Designing an antibody Fv against Vibrio GspS-beta

Target, the type II secretion system pilot lipoprotein GspS-beta from an unclassified Vibrio: MTSLTRYTLLSLIAVFLFGCSGNTDKQRQIEAIAQHRATTLSNSLPIEHGPLTIMQAKAVGNSVQLMMIYNGEAASSAQQLLEGSIRYYCNNSEVKANLVHGVIYNIKLRSPRGKLLAERVITENSCAKKAE

Starting Fv: VH: QVQLVQSGAEVKKPGASVKVSCKGSGYTFTEYNIHWVRQAPGQRLEWIGEIDTFSREAKYNQKFKGRVTLTVDISASTAYMELSSLRSEDTAVYYCARRHRFLPFMDLDIWGQGTLVTVSS VL: DVVMTQSPLSLPVTPGEPASISCRSSQSLFNDYGYNALNWYLQKPGQSPQLLIYGASYRASGVPDRFSGSGSGTDFTLKISRVEAEDVGVYYCMQSVQTPYTFGQGTKVEIK

The predicted pose of the binder on its target:
Amino acid sequence: MTSLTRYTLLSLIAVFLFGCSGNTDKQRQIEAIAQHRATTLSNSLPIEHGPLTIMQAKAVGNSVQLMMIYNGEAASSAQQLLEGSIRYYCNNSEVKANLVHGVIYNIKLRSPRGKLLAERVITENSCAKKAE
Amino acid sequence: QVQLVQSGAEVKKPGASVKVSCKGSGYTFTEYNIHWVRQAPGQRLEWIGEIDTFSREAKYNQKFKGRVTLTVDISASTAYMELSSLRSEDTAVYYCARRHRFLPFMDLDIWGQGTLVTVSS
Amino acid sequence: DVVMTQSPLSLPVTPGEPASISCRSSQSLFNDYGYNALNWYLQKPGQSPQLLIYGASYRASGVPDRFSGSGSGTDFTLKISRVEAEDVGVYYCMQSVQTPYTFGQGTKVEIK
């Protein structure tokens, strides 16, 4: 092994580590956070909370996907409930921490018979507008 | 079954401190924040504060600022309330209660059994 | 702080008759989610409070249908259609629109 061969190997390893550590490690960290949150919540499901029941929590890439049944009054209030929930999610300490790390939340609100009533994606950018 | 179990009754002298524990079971402790409420004899219920079980940050009723400290031990599924510089007016039953971290509607849906703190000389 | 005012403060009742309790707030309890954050609790003798009604009008799980809540904004009512002996205790309204959460004075319901 010549000294030139050693420099070449070290340069390739350093370049590879920087490239992989930069984007790939961050992406894996985001996905791990999403998976951990979805798994932790799934172990408690279903959660009944007044007219809301969380039925499912899944991680899909960077996303924590929540499916809830809304059995409250008037389906027309489902949009207002979901809009108000954005402010609540954005002010929740765990959600804020996860959003800052690059996790997103996808919340699906369904009727008891399964009809999609409302859906919202929450990101850090979404919260910057709502919180301010 | 979902429950909050508090530590037993305490008798304290003025100027002392008391630390009340609240252990949650039958649910995922970190999905709920813990609130503290007290009730002096013949008086209305009074909110003391809340502890965020994720961030461990507390919020306090300004009335108790500087005398109350809320903490949590997540590994033990237990919240604590410490009240210092006790006065006779602090004689009350102290309750813990839970609130979901992000779901709306129901607030303080499950309460502990209460802890009587008596402050007398 | 939001001031909560209950009336009456004492409510003696005959079993089988209706009862009604009023709660008023110093400001609107309508929140961003589109409901009134007004809660009713019953504290039976020697027990901790138990949730009866949330969102002004929704019964908590296991609460009998003789209990109903109504109202909006600043004026709220809890009704018991037929009082039973087990309904004795102190009833509290609580707002959860903002911290500190605040309670009414309580309404003591007792059998005549």
């Amino acid at each position: 092994m010549t000294s030139l061969t050693r420099y070449t190997l070290l340069s390739l390893i350093a370049v590879f580590l920087f490239g992989c550590s930069g984007n790939t490690d961050k992406q894996r960290q985001i996905e791990a956070i999403a998976q951990h949150r979805a798994t932790t919540l799934s172990n408690s499901l279903p959660i009944e909370h007044g007219p809301l029941t969380i039925m499912q929590a899944k991680a899909v890439g960077n996303s924590v996907q929540l499916m809830m049944i809304y059995n409250g009054e008037a389906a027309s209030s489902a949009q207002q409930l979901l809009e108000g929930s954005i402010r609540y999610y954005c002010n929740n300490s765990e959600v804020k921490a996860n959003l800052v790390h690059g996790v997103i939340y996808n919340i699906k609100l369904r009727s008891p018979r399964g009809k999609l009533l409302a859906e919202r994606v929450i990101t850090e950018n979404s919260c910057a507008k709502k919180a301010e | 079954q979902v429950q909050l179990v508090q530590s037993g009754a305490e008798v304290k002298k003025p100027g002392a401190s008391v630390k009340v524990s609240c252990k949650g079971s039958g649910y995922t402790f970190t999905e709920y924040n813990i609130h503290w409420v007290r009730q002096a004899p013949g008086q209305r219920l009074e909110w003391i504060g809340e502890i965020d079980t994720f961030s461990r940050e507390a919020k306090y009723n300004q009335k108790f600022k500087g005398r109350v400290t809320l903490t949590v031990d997540i590994s033990a599924s237990t919240a604590y309330m410490e009240l210092s510089s006790l006065r006779s007016e602090d004689t009350a039953v102290y309750y813990c209660a839970r609130r979901h971290r992000f779901l709306p509607f129901m607030d303080l849906d499950i309460w502990g059994q209460g802890t009587l703190v008596t402050v007398s000389s | 702080d939001v001031v909560m005012t209950q009336s009456p403060l004492s409510l003696p009742v005959t079993p089988g008759e209706p009862a009604s309790i009023s709660c008023r707030s110093s400001q609107s309890l309508f929140n961003d989610y589109g409901y009134n954050a007004l809660n009713w609790y019953l504290q039976k003798p020697g027990q901790s409070p138990q949730l009866l009604i949330y969102g002004a009008s929704y019964r908590a799980s296991g609460v009998p249908d003789r209990f109903s809540g109504s109202g909006s904004g600043t004026d709220f009512t809890l009704k018991i259609s037929r009082v039973e002996a087990e309904d004795v205790g102190v009833y509290y309204c609580m707002q959860s629109v903002q911290t500190p959460y605040t309670f009414g004075q309580g309404t003591k319901v007792e059998i005549k």

Binder residues are marked VH or VL and numbered sequentially along each chain, not by an antibody scheme. At the start, CDR-H3 lies across a largely hydrophobic target surface that includes His49, Pro51, Leu52, Ile54, Tyr88 and Tyr89. CDR-L1 meets the stretch from target Leu81 to Tyr88, while VH makes polar contacts with target Arg37, Ser44, Ser93 and Glu94. All structures and outcomes here are predictions, with no binding measurements behind them.

Trial 1. VH Phe105 rests against target Pro51, Leu52, Tyr70 and Leu81, while VL Ser57 has no steady contact. What follows from tyrosine in place of Phe105 and glycine in place of Ser57?

Result: Affinity is expected to stay about the same, so the starting Fv remains the working design. Tyr105 keeps only target Pro51 and Leu81, Gly57 finds no partner, and neighboring CDR-H3 residues trade some contacts for others. Retaining an aromatic ring may limit the disruption.

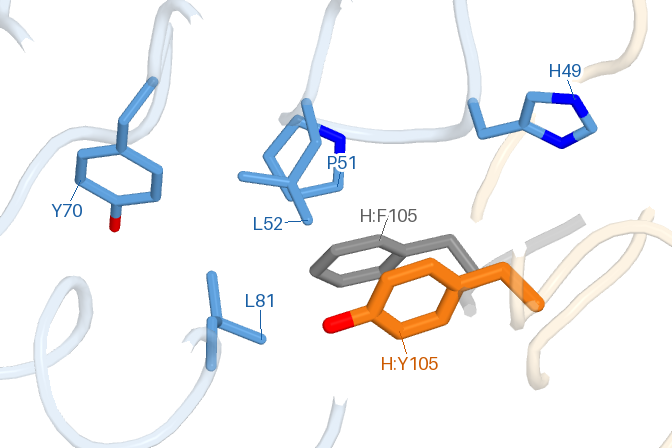
Tyrosine (orange) in place of VH Phe105 (gray), with target His49, Pro51, Leu52, Tyr70 and Leu81 (blue). The close-ups each come from a single predicted structure, whose polar contacts are dashed; the text counts only contacts that most of the models share.

Trial 2. VL Gly34, in CDR-L1, only grazes target Gln80. What does lysine in place of Gly34 do?

Result: It is expected to reduce affinity and is dropped. The variant cannot be placed reliably on the target, so its contacts are unknown. The loop may need glycine's small size or backbone freedom.

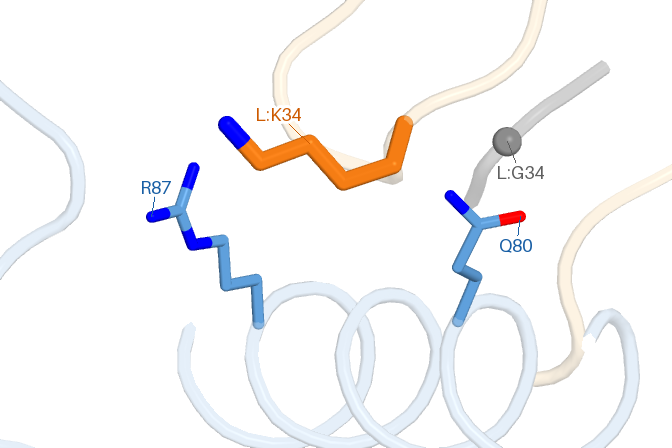
Lysine in place of VL Gly34, with target Gln80 and Arg87.

Trial 3. VL Ser57, in CDR-L2, has no consistent partner on the target. How does arginine in place of Ser57 fare?

Result: Reduced affinity is expected, and serine stays. No dependable pose emerges, so contacts cannot explain the loss.

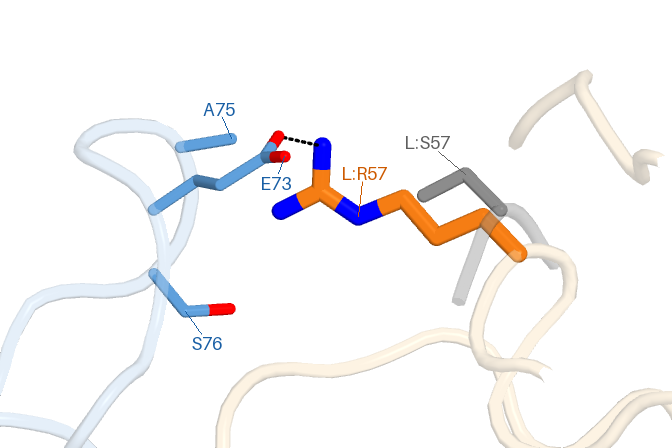
Arginine in place of VL Ser57, with target Glu73, Ala75 and Ser76.

Trial 4. VH Glu31, in CDR-H1, forms a salt bridge with target Arg37, and VL Phe30 brushes target Gln80. What happens with isoleucine in place of Glu31 and glycine in place of Phe30?

Result: The pair is expected to reduce affinity sharply and is discarded. The pose is uncertain. Isoleucine cannot form the salt bridge and glycine may loosen CDR-L1, but neither mutation can be blamed individually.

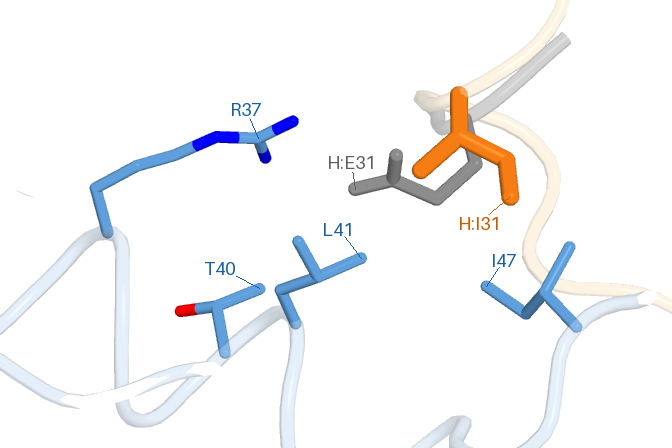
Isoleucine in place of VH Glu31, with target Arg37, Thr40, Leu41 and Ile47.

Trial 5. VL Tyr33, in CDR-L1, lies against target Leu81, Gly84, Ser85 and Tyr88. What is the effect of leucine in place of Tyr33?

Result: This mutation is expected to enhance affinity and enters the working design. Leu33 gives up target Tyr88, keeps the other contacts and adds a backbone hydrogen bond to target Ser76. VL Tyr58 also reaches target Ala75. In this pose, a smaller hydrophobic side chain may let VL settle closer.

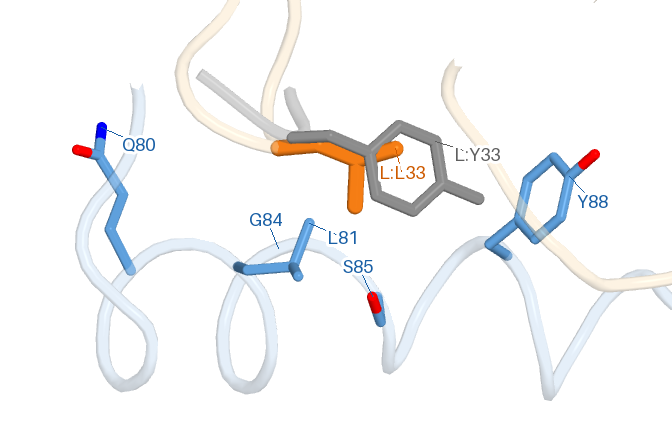
Leucine in place of VL Tyr33, with target Gln80, Leu81, Gly84, Ser85 and Tyr88.

Trial 6. VH Arg99, in CDR-H3, hydrogen-bonds to target Tyr88. What comes of glutamate in place of Arg99?

Result: Little change in affinity is expected, and arginine is retained. Glu99 makes no steady target contact, which suggests that neither the hydrogen bond nor the positive charge contributes much here.

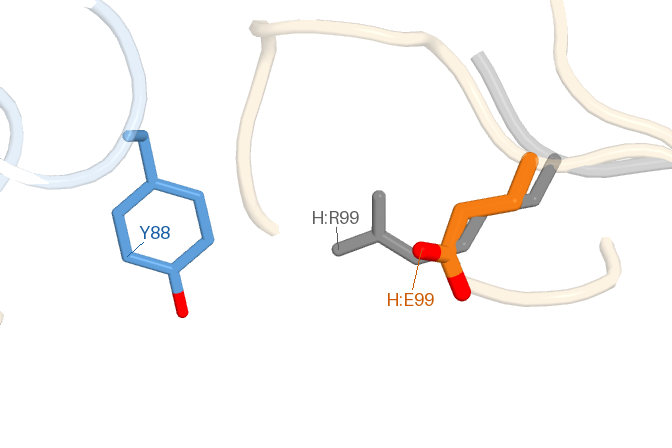
Glutamate in place of VH Arg99, with target Tyr88.

Trial 7. VL Leu33 touches target Leu81, Gly84 and Ser85 and has a backbone hydrogen bond to Ser76. How does threonine in place of Leu33 compare?

Result: It is expected to leave affinity roughly unchanged, so leucine stays. Thr33 touches only target Leu81 and Gly84. A few contacts disappear elsewhere too, but new CDR-H3 packing against target Tyr88 and Asn92 may compensate.

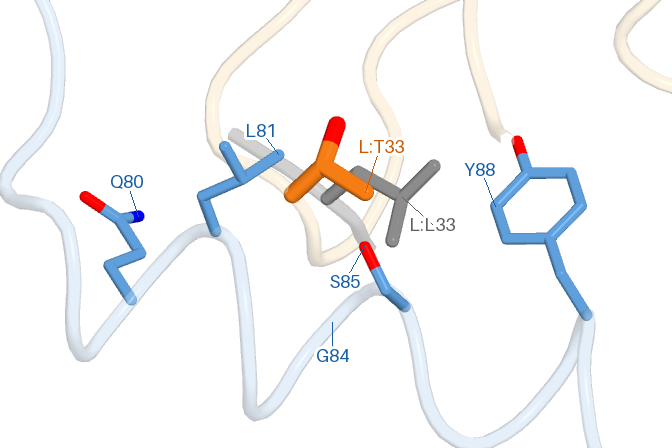
Threonine in place of VL Leu33, with target Gln80, Leu81, Gly84, Ser85 and Tyr88.

Trial 8. In the working design, VH Phe102 of CDR-H3 nestles against target Ile54, Leu66 and Tyr89. What does aspartate in place of Phe102 do?

Result: The mutation is expected to reduce affinity and is not kept. Asp102 forms a salt bridge with target Arg37 and a hydrogen bond to Asn92, but the hydrophobic packing is gone, as is the backbone hydrogen bond between VH Pro104 and target His49. The polar gains probably cannot repay the cost of bringing a charge into nonpolar surroundings.

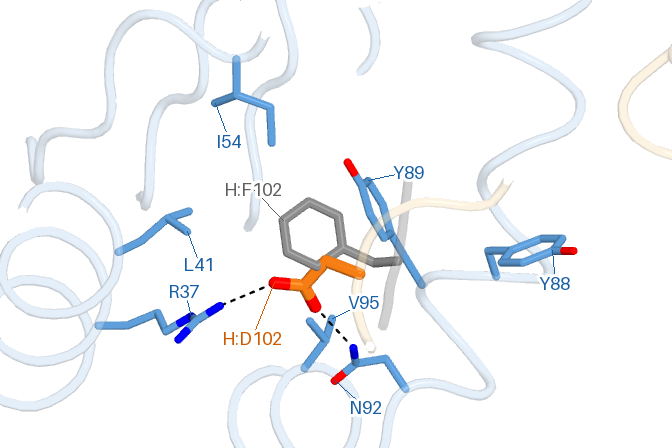
Aspartate in place of VH Phe102, with target Arg37, Ile54, Tyr89 and Asn92.

Trial 9. VH Phe105 still covers target Pro51, Leu52, Tyr70 and Leu81. What happens with leucine in place of Phe105?

Result: A large reduction in affinity is expected, and phenylalanine remains. No reliable pose is found. Since tyrosine is tolerated in trial 1, the position seems to need a broad aromatic ring, with hydrophobicity alone falling short.

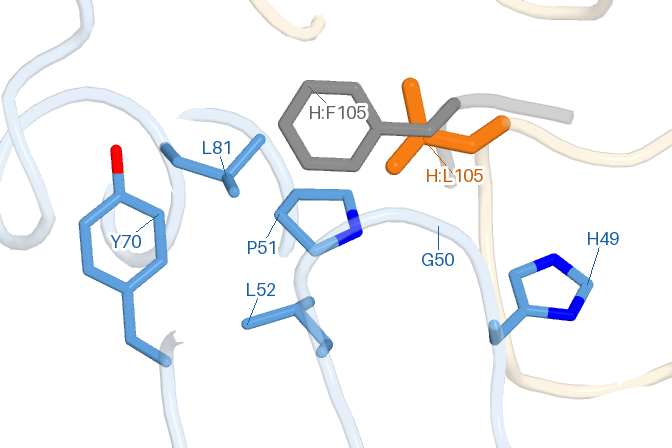
Leucine in place of VH Phe105, with target Pro51, Leu52, Tyr70 and Leu81.

Trial 10. VH Pro104, in CDR-H3, touches target Leu52 and makes a backbone hydrogen bond to His49. How does glutamine in place of Pro104 fare?

Result: It is expected to reduce affinity greatly and is set aside. The new contacts cannot be assigned with confidence. Proline restricts the backbone and may hold the loop in a shape that flexible glutamine does not maintain.

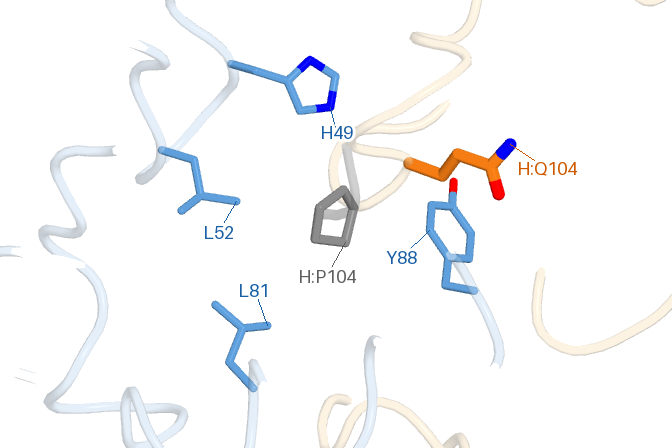
Glutamine in place of VH Pro104, overlaid on the earlier design's pose, with target His49, Leu52, Leu81 and Tyr88.

Trial 11. VH Tyr32, in CDR-H1, skims target Ile47 and His49, while VH Phe102 contacts target Ile54, Leu66 and Tyr89. What follows from threonine in place of Tyr32 and methionine in place of Phe102?

Result: Together they are expected to enhance affinity greatly, and both join the working design. Thr32 has no steady contact, and Met102 rests on target Tyr89. VH Leu103 gains packing with target Leu52, and VH Pro104 with target Tyr88, although VH Arg99 and Pro104 lose their hydrogen bonds. Flexible, nonpolar methionine or the removal of tyrosine's bulk may help CDR-H3 seat itself, but the contacts neither separate these effects nor explain so large a gain.

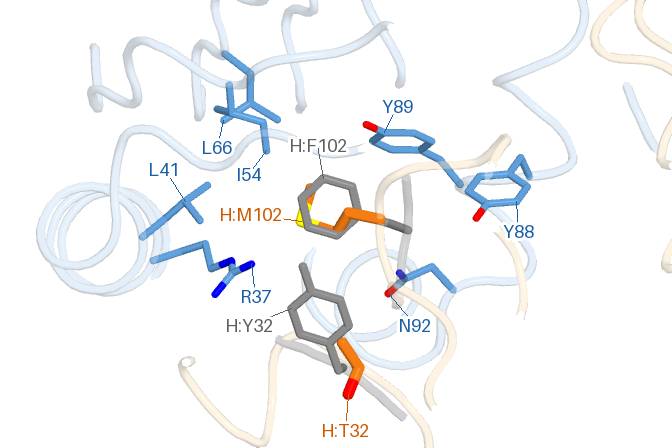
Methionine in place of VH Phe102 and threonine in place of VH Tyr32, with target Leu41, Ile54, Leu66, Tyr88 and Tyr89.

Trial 12. VH Met102 lies against target Tyr89. What is the effect of valine in place of Met102?

Result: Valine is expected to reduce affinity steeply, so methionine stays. Val102 touches target Tyr89 and Asn92. VH Leu103 and Pro104 gain backbone hydrogen bonds to target His49 but lose their packing with target Leu52 and Tyr88. A short, branched side chain probably cannot fill the space that methionine or phenylalanine reaches.

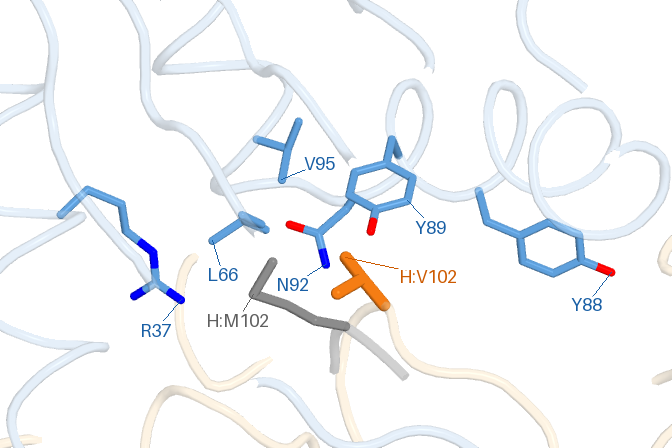
Valine in place of VH Met102, with target Leu66, Tyr88, Tyr89, Asn92 and Val95.

Trial 13. VL Leu33 now contacts target Leu81, Gly84, Ser85 and Tyr88 and keeps its backbone hydrogen bond to Ser76. What comes of tyrosine in place of Leu33?

Result: Enhanced affinity is expected, and tyrosine returns to the working design. The pose shifts, setting Tyr33 against target Arg87 and Tyr88. VH Glu31 gains a hydrogen bond to target Thr40 but nears the like-charged Glu94, and VH Arg99 regains its bond to target Tyr88. Some contacts go, including the bond from VH Thr28 to target Ser44. The contrast with trial 5 suggests that the VH mutations of trial 11 permit a pose better suited to the ring.

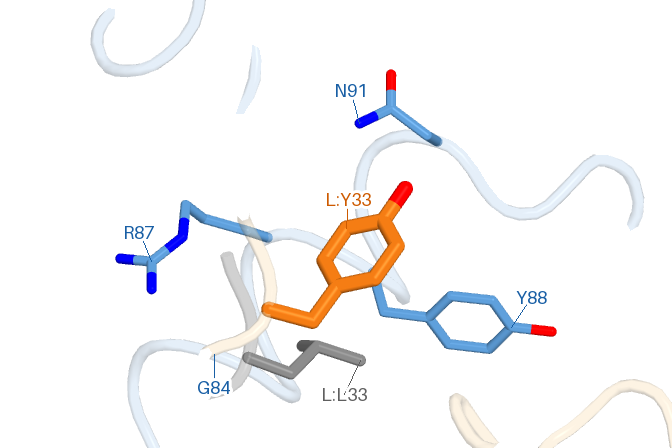
Tyrosine in place of VL Leu33, with the earlier binder overlaid on the new pose and target Gly84, Arg87, Tyr88 and Asn91 drawn.

Trial 14. VH His100 hydrogen-bonds to target Ser44 and sits against it and Ile47, while VL Tyr58 covers target Gly50 and Pro51. What happens with serine in place of His100 and asparagine in place of Tyr58?

Result: The combination is expected to reduce affinity severely, and neither mutation is kept. Ser100 instead touches target His49 and makes a backbone hydrogen bond to Tyr88, while Asn58 has no steady partner. Despite some new contacts elsewhere, VH Arg101 and Met102 lose backbone hydrogen bonds to target Tyr88 and Tyr89. The smaller side chains probably cover the surface less well, though their separate shares are unknown.

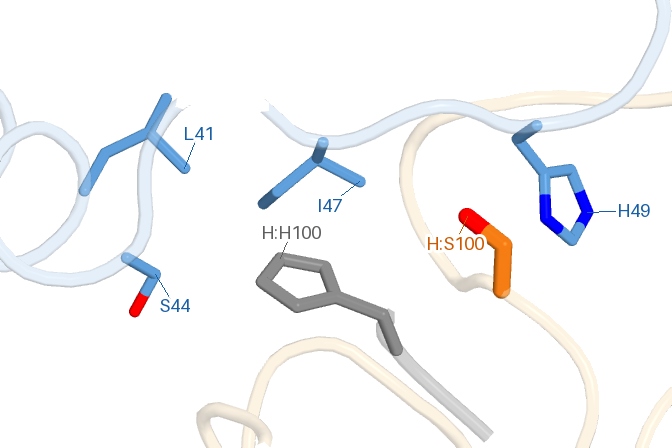
Serine in place of VH His100, with target Leu41, Ser44, Ile47 and His49.

The best design is that of trial 13. It differs from the start only by VH Thr32 and Met102, which together are expected to enhance affinity greatly.

Its sequence: VH: QVQLVQSGAEVKKPGASVKVSCKGSGYTFTETNIHWVRQAPGQRLEWIGEIDTFSREAKYNQKFKGRVTLTVDISASTAYMELSSLRSEDTAVYYCARRHRMLPFMDLDIWGQGTLVTVSS VL: DVVMTQSPLSLPVTPGEPASISCRSSQSLFNDYGYNALNWYLQKPGQSPQLLIYGASYRASGVPDRFSGSGSGTDFTLKISRVEAEDVGVYYCMQSVQTPYTFGQGTKVEIK

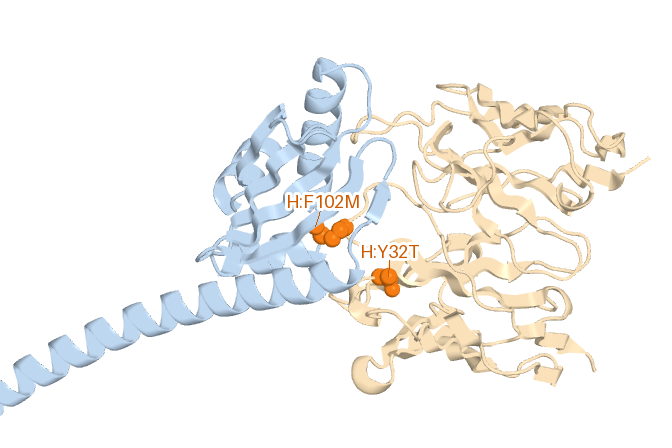
The final complex, with the target pale blue, the binder pale orange and side chains that differ from the start as orange spheres.

The predictions favor an interface carried by CDR-H3. VH position 102 suits a long, flexible, nonpolar side chain: methionine, tested only alongside VH Thr32, ends up against target Leu41, Tyr89 and Val95. Proline is favored at VH 104 and an aromatic ring at VH 105, both beside target His49. The final model also has salt bridges from VH Glu31 to target Arg37 and from VH Arg101 to target Glu94. VH Glu31 and His100 and VL Phe30 and Tyr58 look worth keeping, although that evidence comes from paired mutations. VL position 33 depends on context, with tyrosine preferred to leucine once both VH mutations are present.

The predictions disfavor aspartate or valine at VH 102, glutamine at VH 104, leucine at VH 105, lysine at VL 34 and arginine at VL 57. At the center of this site, they favor well-fitted hydrophobic packing over added polar bonds.